# Fitting a nanobody to a Cystobacterineae lipoprotein

The target is a putative lipoprotein from Cystobacterineae, or possibly one domain of it: MPTALSEPVRFPDSYDGSVRTEGAATRALAVAMNDFLPPGRSLKGENPPVARCLSRWETYDISILRATDDLFFIQFSPILARCGLDDSTIMDAGAEYAVDGQGRILAVH

The starting binder is a 120-residue nanobody (VHH): QVQLVESGGALVQPGGSLRLSCAASGFTLSGYSMSWYRQAPGKEREWVAVITGVMGLTSYEDSVKGRFTISRDDARNTVYLQMNSLKPEDTAVYYCARQDYTGGGPYLYWGQGTQVTVSS

Here is the predicted structure of the unmutated complex.
Amino acid sequence: MPTALSEPVRFPDSYDGSVRTEGAATRALAVAMNDFLPPGRSLKGENPPVARCLSRWETYDISILRATDDLFFIQFSPILARCGLDDSTIMDAGAEYAVDGQGRILAVH
Amino acid sequence: QVQLVESGGALVQPGGSLRLSCAASGFTLSGYSMSWYRQAPGKEREWVAVITGVMGLTSYEDSVKGRFTISRDDARNTVYLQMNSLKPEDTAVYYCARQDYTGGGPYLYWGQGTQVTVSS
């Protein structure tokens, strides 16, 4: 990916106050994301403005829940207002994934 | 054990139509994103189409847009590829695929493939 920065990026002196996540949860999230919205594809549907909205990661709030040592739930909750759409026009968007500690998708709802 | 079995491939004339089927077993199809790939003789396997599992969004490779339609019937655990206005360039073995991200990278579960030949 090209960068247009005219000055070098300076990394922080510390990560104090950072948000921290565990690697297994992050792997589960990555697996679910790649299945939910396959990368590198221009996704389309019957209603083009809706499909464009639903194919953007910025549309979603994402929740990650560790249920057990080897079980994660990932929820993708669409916020249609972020695309200027009325929530009342869309049914059946978003998803819930169950993923194990090895990155295997166990179920999708 | 995940298995995908493609069927419906045939010899057809240019301009003809075919419908391919992909029967899934060993997992419930509902909710998973599914793809079709094809491989012409002497060429690399190339992506053709994808349908997302939850929202049913689709994407197509440029050369098949408007001619091919991917669909799913989750009650029958089956994915379809409707191919219209077939051209000789569509001649290939067609594969159904499901991605599996186990092991840190994407793996594709493949079927055996079904041969489509478009020739006059």

The site centers on a stretch of the target that leaves a helix at Asp35 and Phe36 and continues as a loop through Pro38, Arg41, Ser42, Leu43 and Lys44. The nanobody's CDR2 covers much of it. Binder Met55 rests against target Phe36, Leu54 and Ala93, while binder Thr52, Leu57, Thr58 and Ser59 line the loop, joined by Trp47 from the framework.

In CDR1, Tyr32 lies against target Ile105, and Ser33 hydrogen-bonds to the backbone of target Asp35. From CDR3, Tyr101 reaches target Val31 and Asn34. Residues are numbered sequentially along each chain, not by an antibody scheme.

Every structure and outcome here is a computed prediction, not a lab measurement. Each mutant is built on and compared with the best design so far, called the template.

## CDR1 and the tip of CDR2

Introducing S33N/V54K is predicted to lower binding to the target. In the template, binder Ser33 bonds to the backbone of target Asp35, and binder Val54 grazes target Asp92, Gly94, Ala95 and Val108. The mutant cannot be placed reliably on the target. Asparagine may be too long to reproduce the serine's bond, or lysine may sit badly on a largely nonpolar surface, but the two effects cannot be separated. The starting design remains the template.

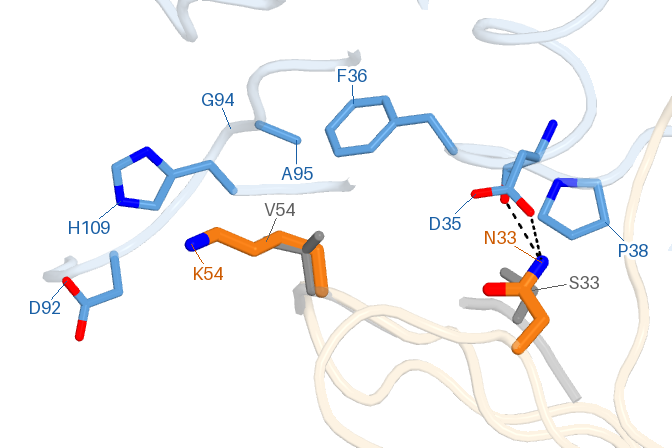
S33N/V54K near target Asp35, Phe36, Asp92 and Ala95, with old side chains in gray, new ones in orange and target residues in blue. In every panel, a dashed line is a polar contact in that particular model; some don't hold up in repeat predictions, and the text doesn't count them.

According to the structural model, Y32F/M55L greatly increases binding. Binder Phe32, lacking the tyrosine hydroxyl, keeps target Ile105 and adds Val108. Binder Leu55 meets the same target residues as the methionine did: Phe36, Leu54 and Ala93. Nearby, binder Ser33 now rests against target Asp35, and binder Val54 against target Phe36.

Leucine is less flexible than methionine and may settle into this hydrophobic patch at lower cost, though either substitution could be responsible for the gain. Both go into the new template.

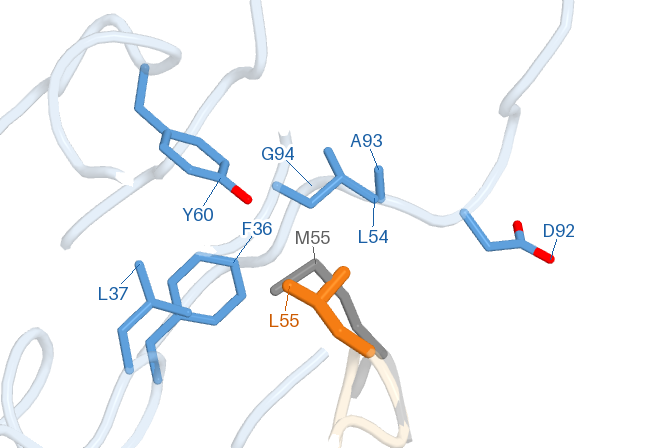
M55L among target Phe36, Leu37, Leu54, Tyr60 and Ala93.

## The target loop and the rim of the site

For L57V, the predicted effect on binding is strongly unfavorable. Binder Leu57 spans target Leu43, Lys44, Ala51 and Ser55, whereas the valine mutant has no dependable bound structure. Valine is also hydrophobic, but it is shorter and branches next to the backbone, so it probably cannot reach across the same surface. Leu57 stays.

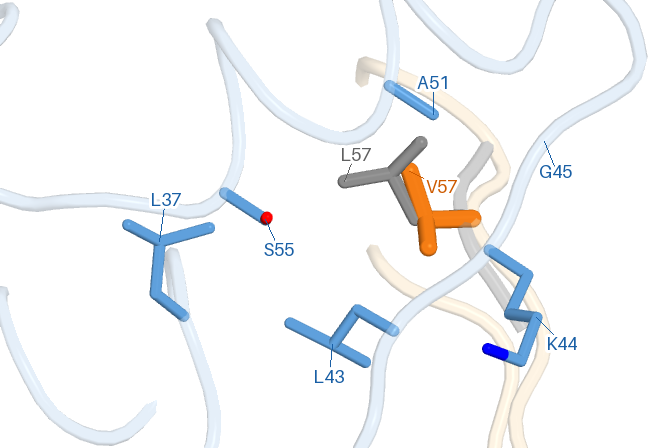
L57V laid onto the template's pose, beside target Leu43, Lys44, Ala51 and Ser55.

Introducing G31L is expected to lower binding sharply. Binder Gly31 only brushes target Asp35, Tyr97 and Val108, yet with leucine there the model cannot settle on a complex. A lightly contacting position does not necessarily have room to spare. Glycine may be useful for its small size or for the backbone shapes it allows CDR1, and the template keeps it.

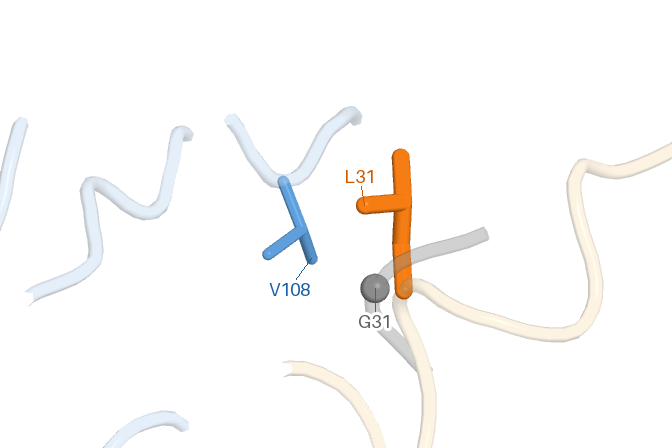
G31L next to target Val108.

In the model, S59N greatly decreases binding. Binder Ser59 hydrogen-bonds to the backbone of target Ser42 and lies against Leu43, while the mutant's placement is too uncertain to read contacts from. Asparagine can form hydrogen bonds too, but its larger amide may not fit the geometry that suits a short hydroxyl. The template is unchanged.

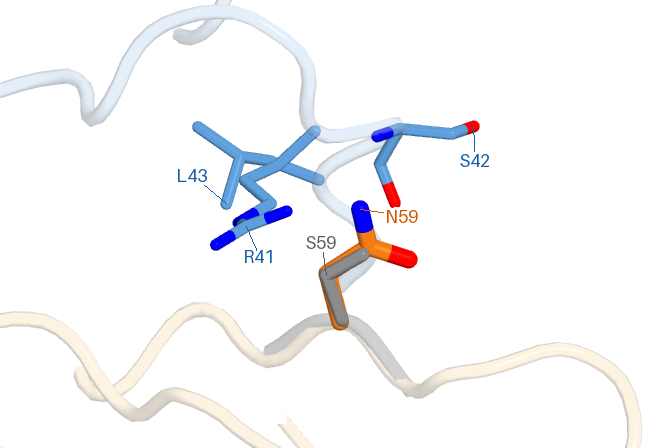
S59N overlaid on the template's pose, with target Arg41, Ser42 and Leu43.

For T102R in CDR3, the computed call is roughly neutral. Binder Thr102 touches target Gly103 and Arg104. The arginine keeps both and extends to target Val31, but it also brings a positive charge close to target Arg104. Added packing and repulsion may cancel out, and the substitution is not carried forward.

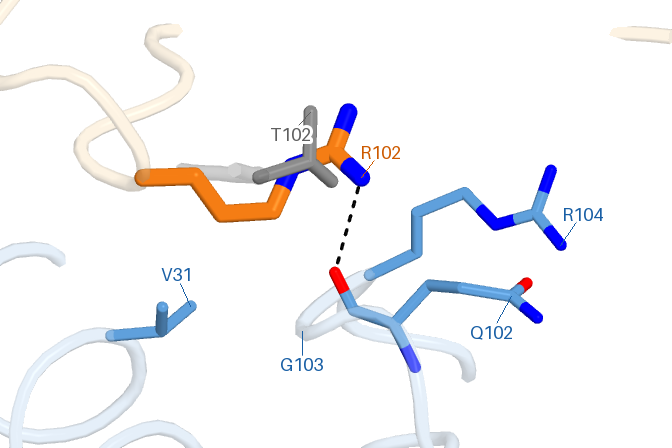
T102R with target Val31, Gln102, Gly103 and Arg104.

## CDR2, from the hydrophobic patch to target Arg41

Introducing L55D is predicted to weaken binding severely. Binder Leu55 sits against target Phe36, Leu54 and Ala93, and the aspartate version yields no convincing complex. Burying a carboxylate among these nonpolar side chains would strip away its water without offering a polar partner, a likely reason for the loss. Leu55 is retained.

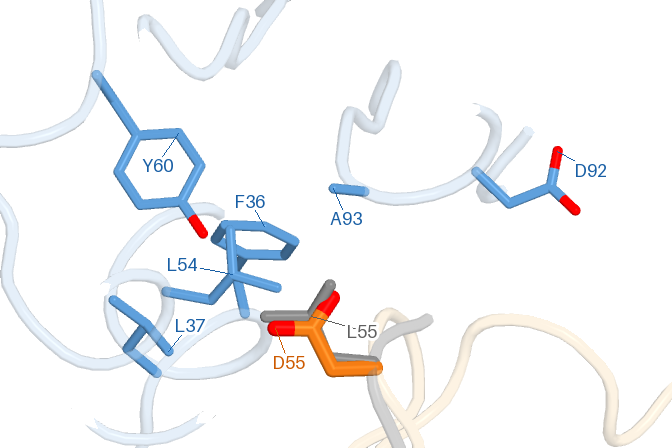
L55D placed on the template's pose, among target Phe36, Leu54, Tyr60, Asp92 and Ala93.

According to the structural model, S59D increases binding. Binder Asp59 preserves the hydrogen bond to the backbone of target Ser42, and its packing shifts from target Leu43 to Arg41 and Ser42. Binder Val50 also comes into contact with target Arg41.

Aspartate is nearly the same size as the asparagine that fares so poorly here, which points to charge as the difference. A negative group near target Arg41 may more than repay the cost of a side chain larger than serine, although no salt bridge is modelled. S59D joins the template.

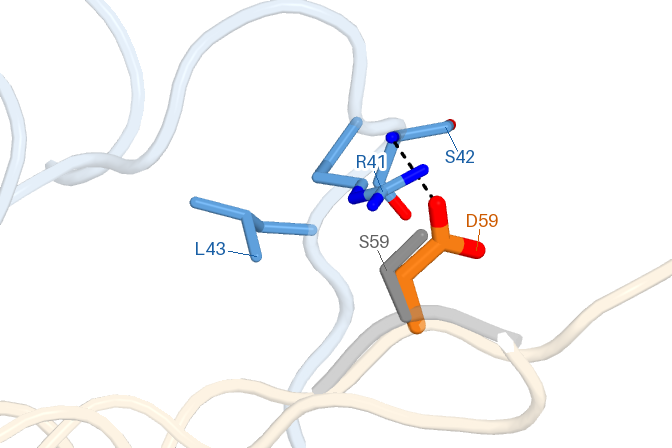
S59D beside target Arg41, Ser42 and Leu43.

The prediction for L55W/L57I is strongly unfavorable. In the template, binder Leu55 covers target Phe36, Leu54 and Ala93, and binder Leu57 covers target Leu43, Lys44 and Ala51. With both replaced, no trustworthy arrangement emerges. Tryptophan may be too bulky, and isoleucine shares valine's branching next to the backbone, but neither is tested alone. Both leucines stay.

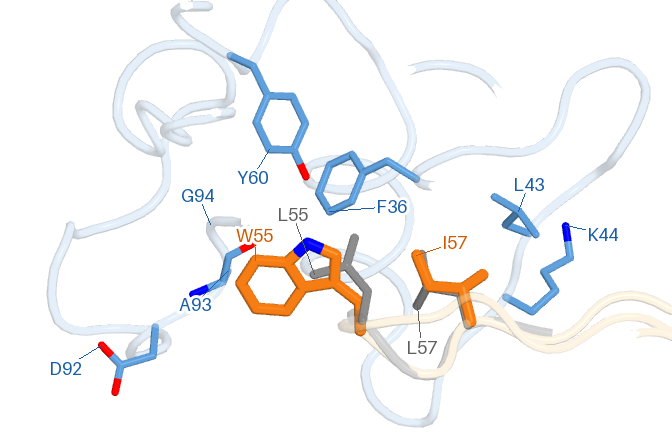
L55W/L57I superimposed on the template's pose, with target Phe36, Leu43, Lys44, Tyr60 and Ala93.

Introducing T52V is expected to lower binding substantially. Binder Val52 touches target Pro38 and Leu43 just as the threonine does, so the local contacts do not explain the drop. The losses appear elsewhere: the backbone of binder Ser33 loses its hydrogen bond to target Asp35, binder Val50 leaves target Arg41, and binder Val54 leaves target Phe36.

Valine matches threonine in shape but has a methyl in place of the hydroxyl, which suggests that the hydroxyl helps hold the binding loops in position. The template keeps Thr52.

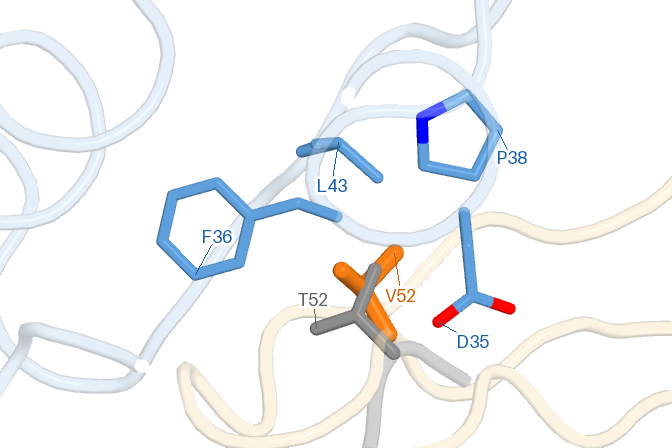
T52V with target Asp35, Phe36, Pro38 and Leu43.

As modelled, L55T greatly decreases binding. The fit of binder Leu55 against target Phe36, Leu54 and Ala93 gives way to an uncertain placement. Threonine is uncharged, so the trouble at this position goes beyond aspartate's charge. A short, partly polar side chain probably covers the patch too poorly, and leucine again remains.

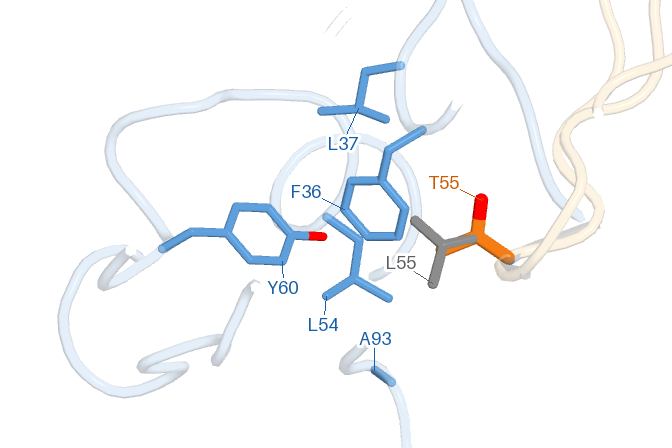
L55T laid onto the template's pose, near target Phe36, Leu37, Leu54, Tyr60 and Ala93.

## Around target Asp35 and the adjoining loop

For F32H, the predicted effect is unfavorable. Binder Phe32 lies against target Ile105 and Val108, while histidine only skims those residues and target Asp35. The smaller, more polar ring seems to give up hydrophobic contact without gaining a firm polar interaction. It is not adopted.

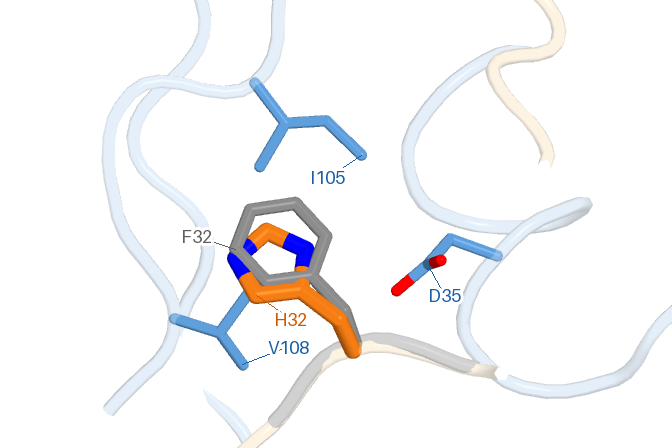
F32H beside target Asp35, Ile105 and Val108.

Introducing V50W is predicted to cut binding sharply. Binder Val50 touches target Arg41, and with tryptophan in its place the model finds no clear way to seat the nanobody. The large indole ring may crowd the target loop that neighboring CDR2 residues hold. Val50 stays in the template.

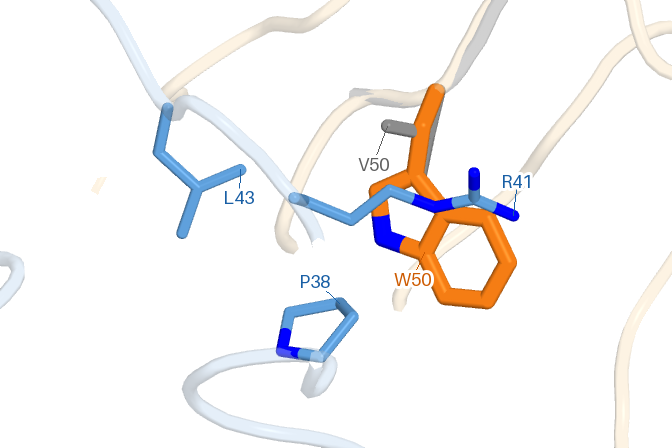
V50W next to target Pro38, Arg41 and Leu43.

According to the structural model, F32R increases binding. Binder Arg32 gives up the phenylalanine's contact with target Val108 but keeps Ile105, and it both lies against target Asp35 and forms a salt bridge with it. CDR3 contacts change as well: binder Tyr101 trades target Asn34 for target Gly103, and binder Thr102 lets go of target Gly103 and Arg104.

Arginine plausibly suits this mixed surface because its hydrocarbon stem can pack while its charged tip pairs with the carboxylate. Histidine, shorter and mostly neutral, is less able to do either. F32R enters the template.

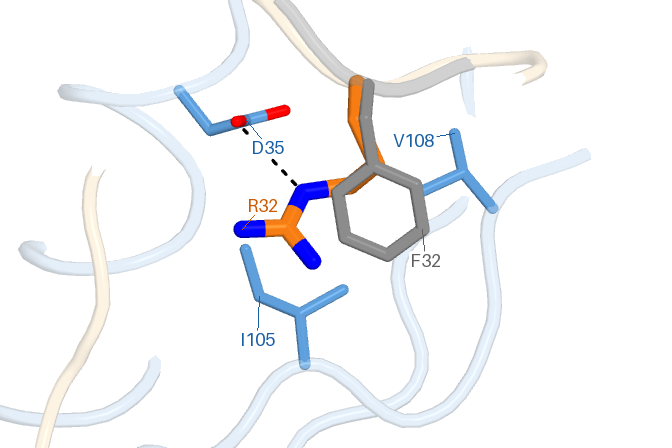
F32R with target Asp35, Ile105 and Val108.

For R32Y, which restores the starting residue, the computed call is strongly unfavorable. Binder Tyr32 rests on target Ile105 and Val108, but the salt bridge is gone, and binder Ser33 no longer packs against target Asp35. Binder Tyr101 moves from target Gly103 back to Asn34. The comparison supports the idea that pairing with target Asp35 is worth more here than an aromatic ring, and Arg32 is kept.

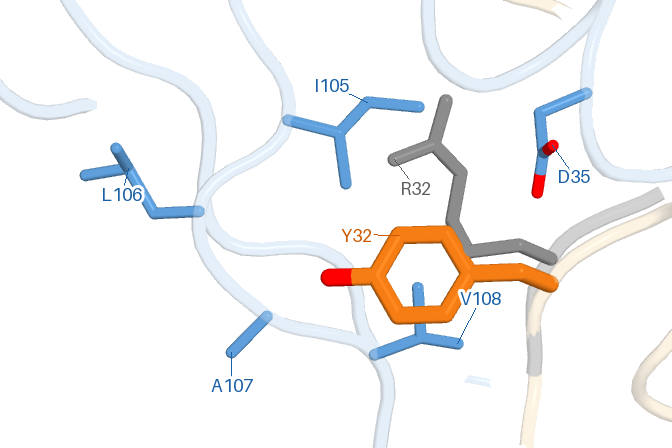
R32Y near target Asp35, Ile105, Leu106, Ala107 and Val108.

Introducing S30R/L57N is expected to lower binding greatly. Binder Ser30 has only a glancing contact with target Val108, while binder Leu57 sits on target Leu43, Lys44 and Ala51. The mutant gives no reliable complex. Losing the leucine's nonpolar surface would fit the L57V result, but the new arginine could also contribute. Neither substitution is kept.

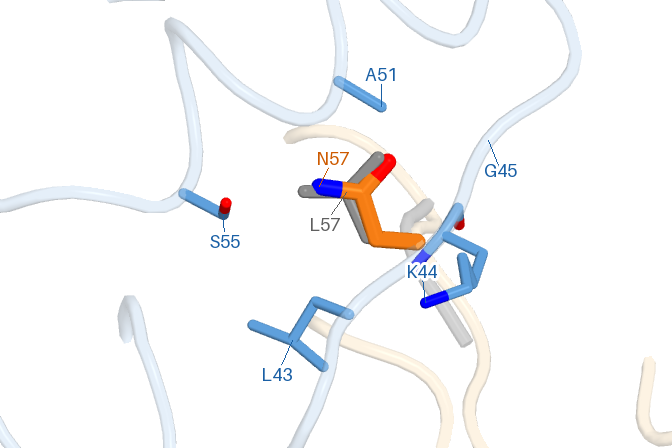
L57N overlaid on the template's pose, with target Leu43, Lys44, Gly45, Ala51 and Ser55.

## The interface as a whole

The highest-ranked design in the series is: QVQLVESGGALVQPGGSLRLSCAASGFTLSGRSMSWYRQAPGKEREWVAVITGVLGLTDYEDSVKGRFTISRDDARNTVYLQMNSLKPEDTAVYYCARQDYTGGGPYLYWGQGTQVTVSS

It differs from the start by Y32R/M55L/S59D. Its predicted binding is far better than that of the starting design, and its interface is modelled with confidence.

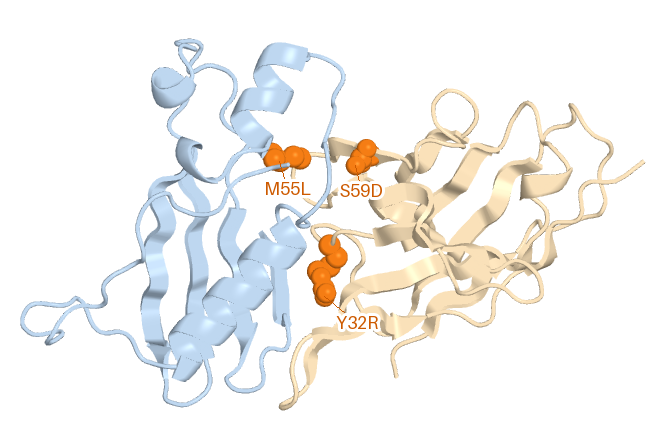
The whole final complex, with the target in pale blue, the binder in pale orange and the Y32R/M55L/S59D side chains as orange spheres.

The predictions favor a binder whose CDR2 fits the target closely. That means leucine at binder position 55, against target Phe36, Leu54 and Ala93, and leucine at 57, against target Leu43, Lys44 and Ala51. Around them, threonine is preferred at binder position 52, a compact valine at 50 and glycine at 31 in CDR1.

They also favor complementary charges on either side of this core. Arginine at binder position 32 pairs with target Asp35 while still touching Ile105, and aspartate at 59 sits beside target Arg41 while bonding to the backbone of Ser42. Hydrogen bonds involving the backbone link binder Ser33, Thr58 and Gly103 to target Asp35, Lys44 and Arg27, respectively, and binder Trp47, Val54 and Tyr101 add packing, though none of these supporting positions is varied on its own.

What the predictions disfavor in the binder is a charged or small polar residue at 55, bulk at 31 or 50, and a ring in place of Arg32. Even substitutions that look conservative, such as L57V, T52V and S59N, carry large predicted losses, so match each side chain's length, branching and polarity to the target surface it faces.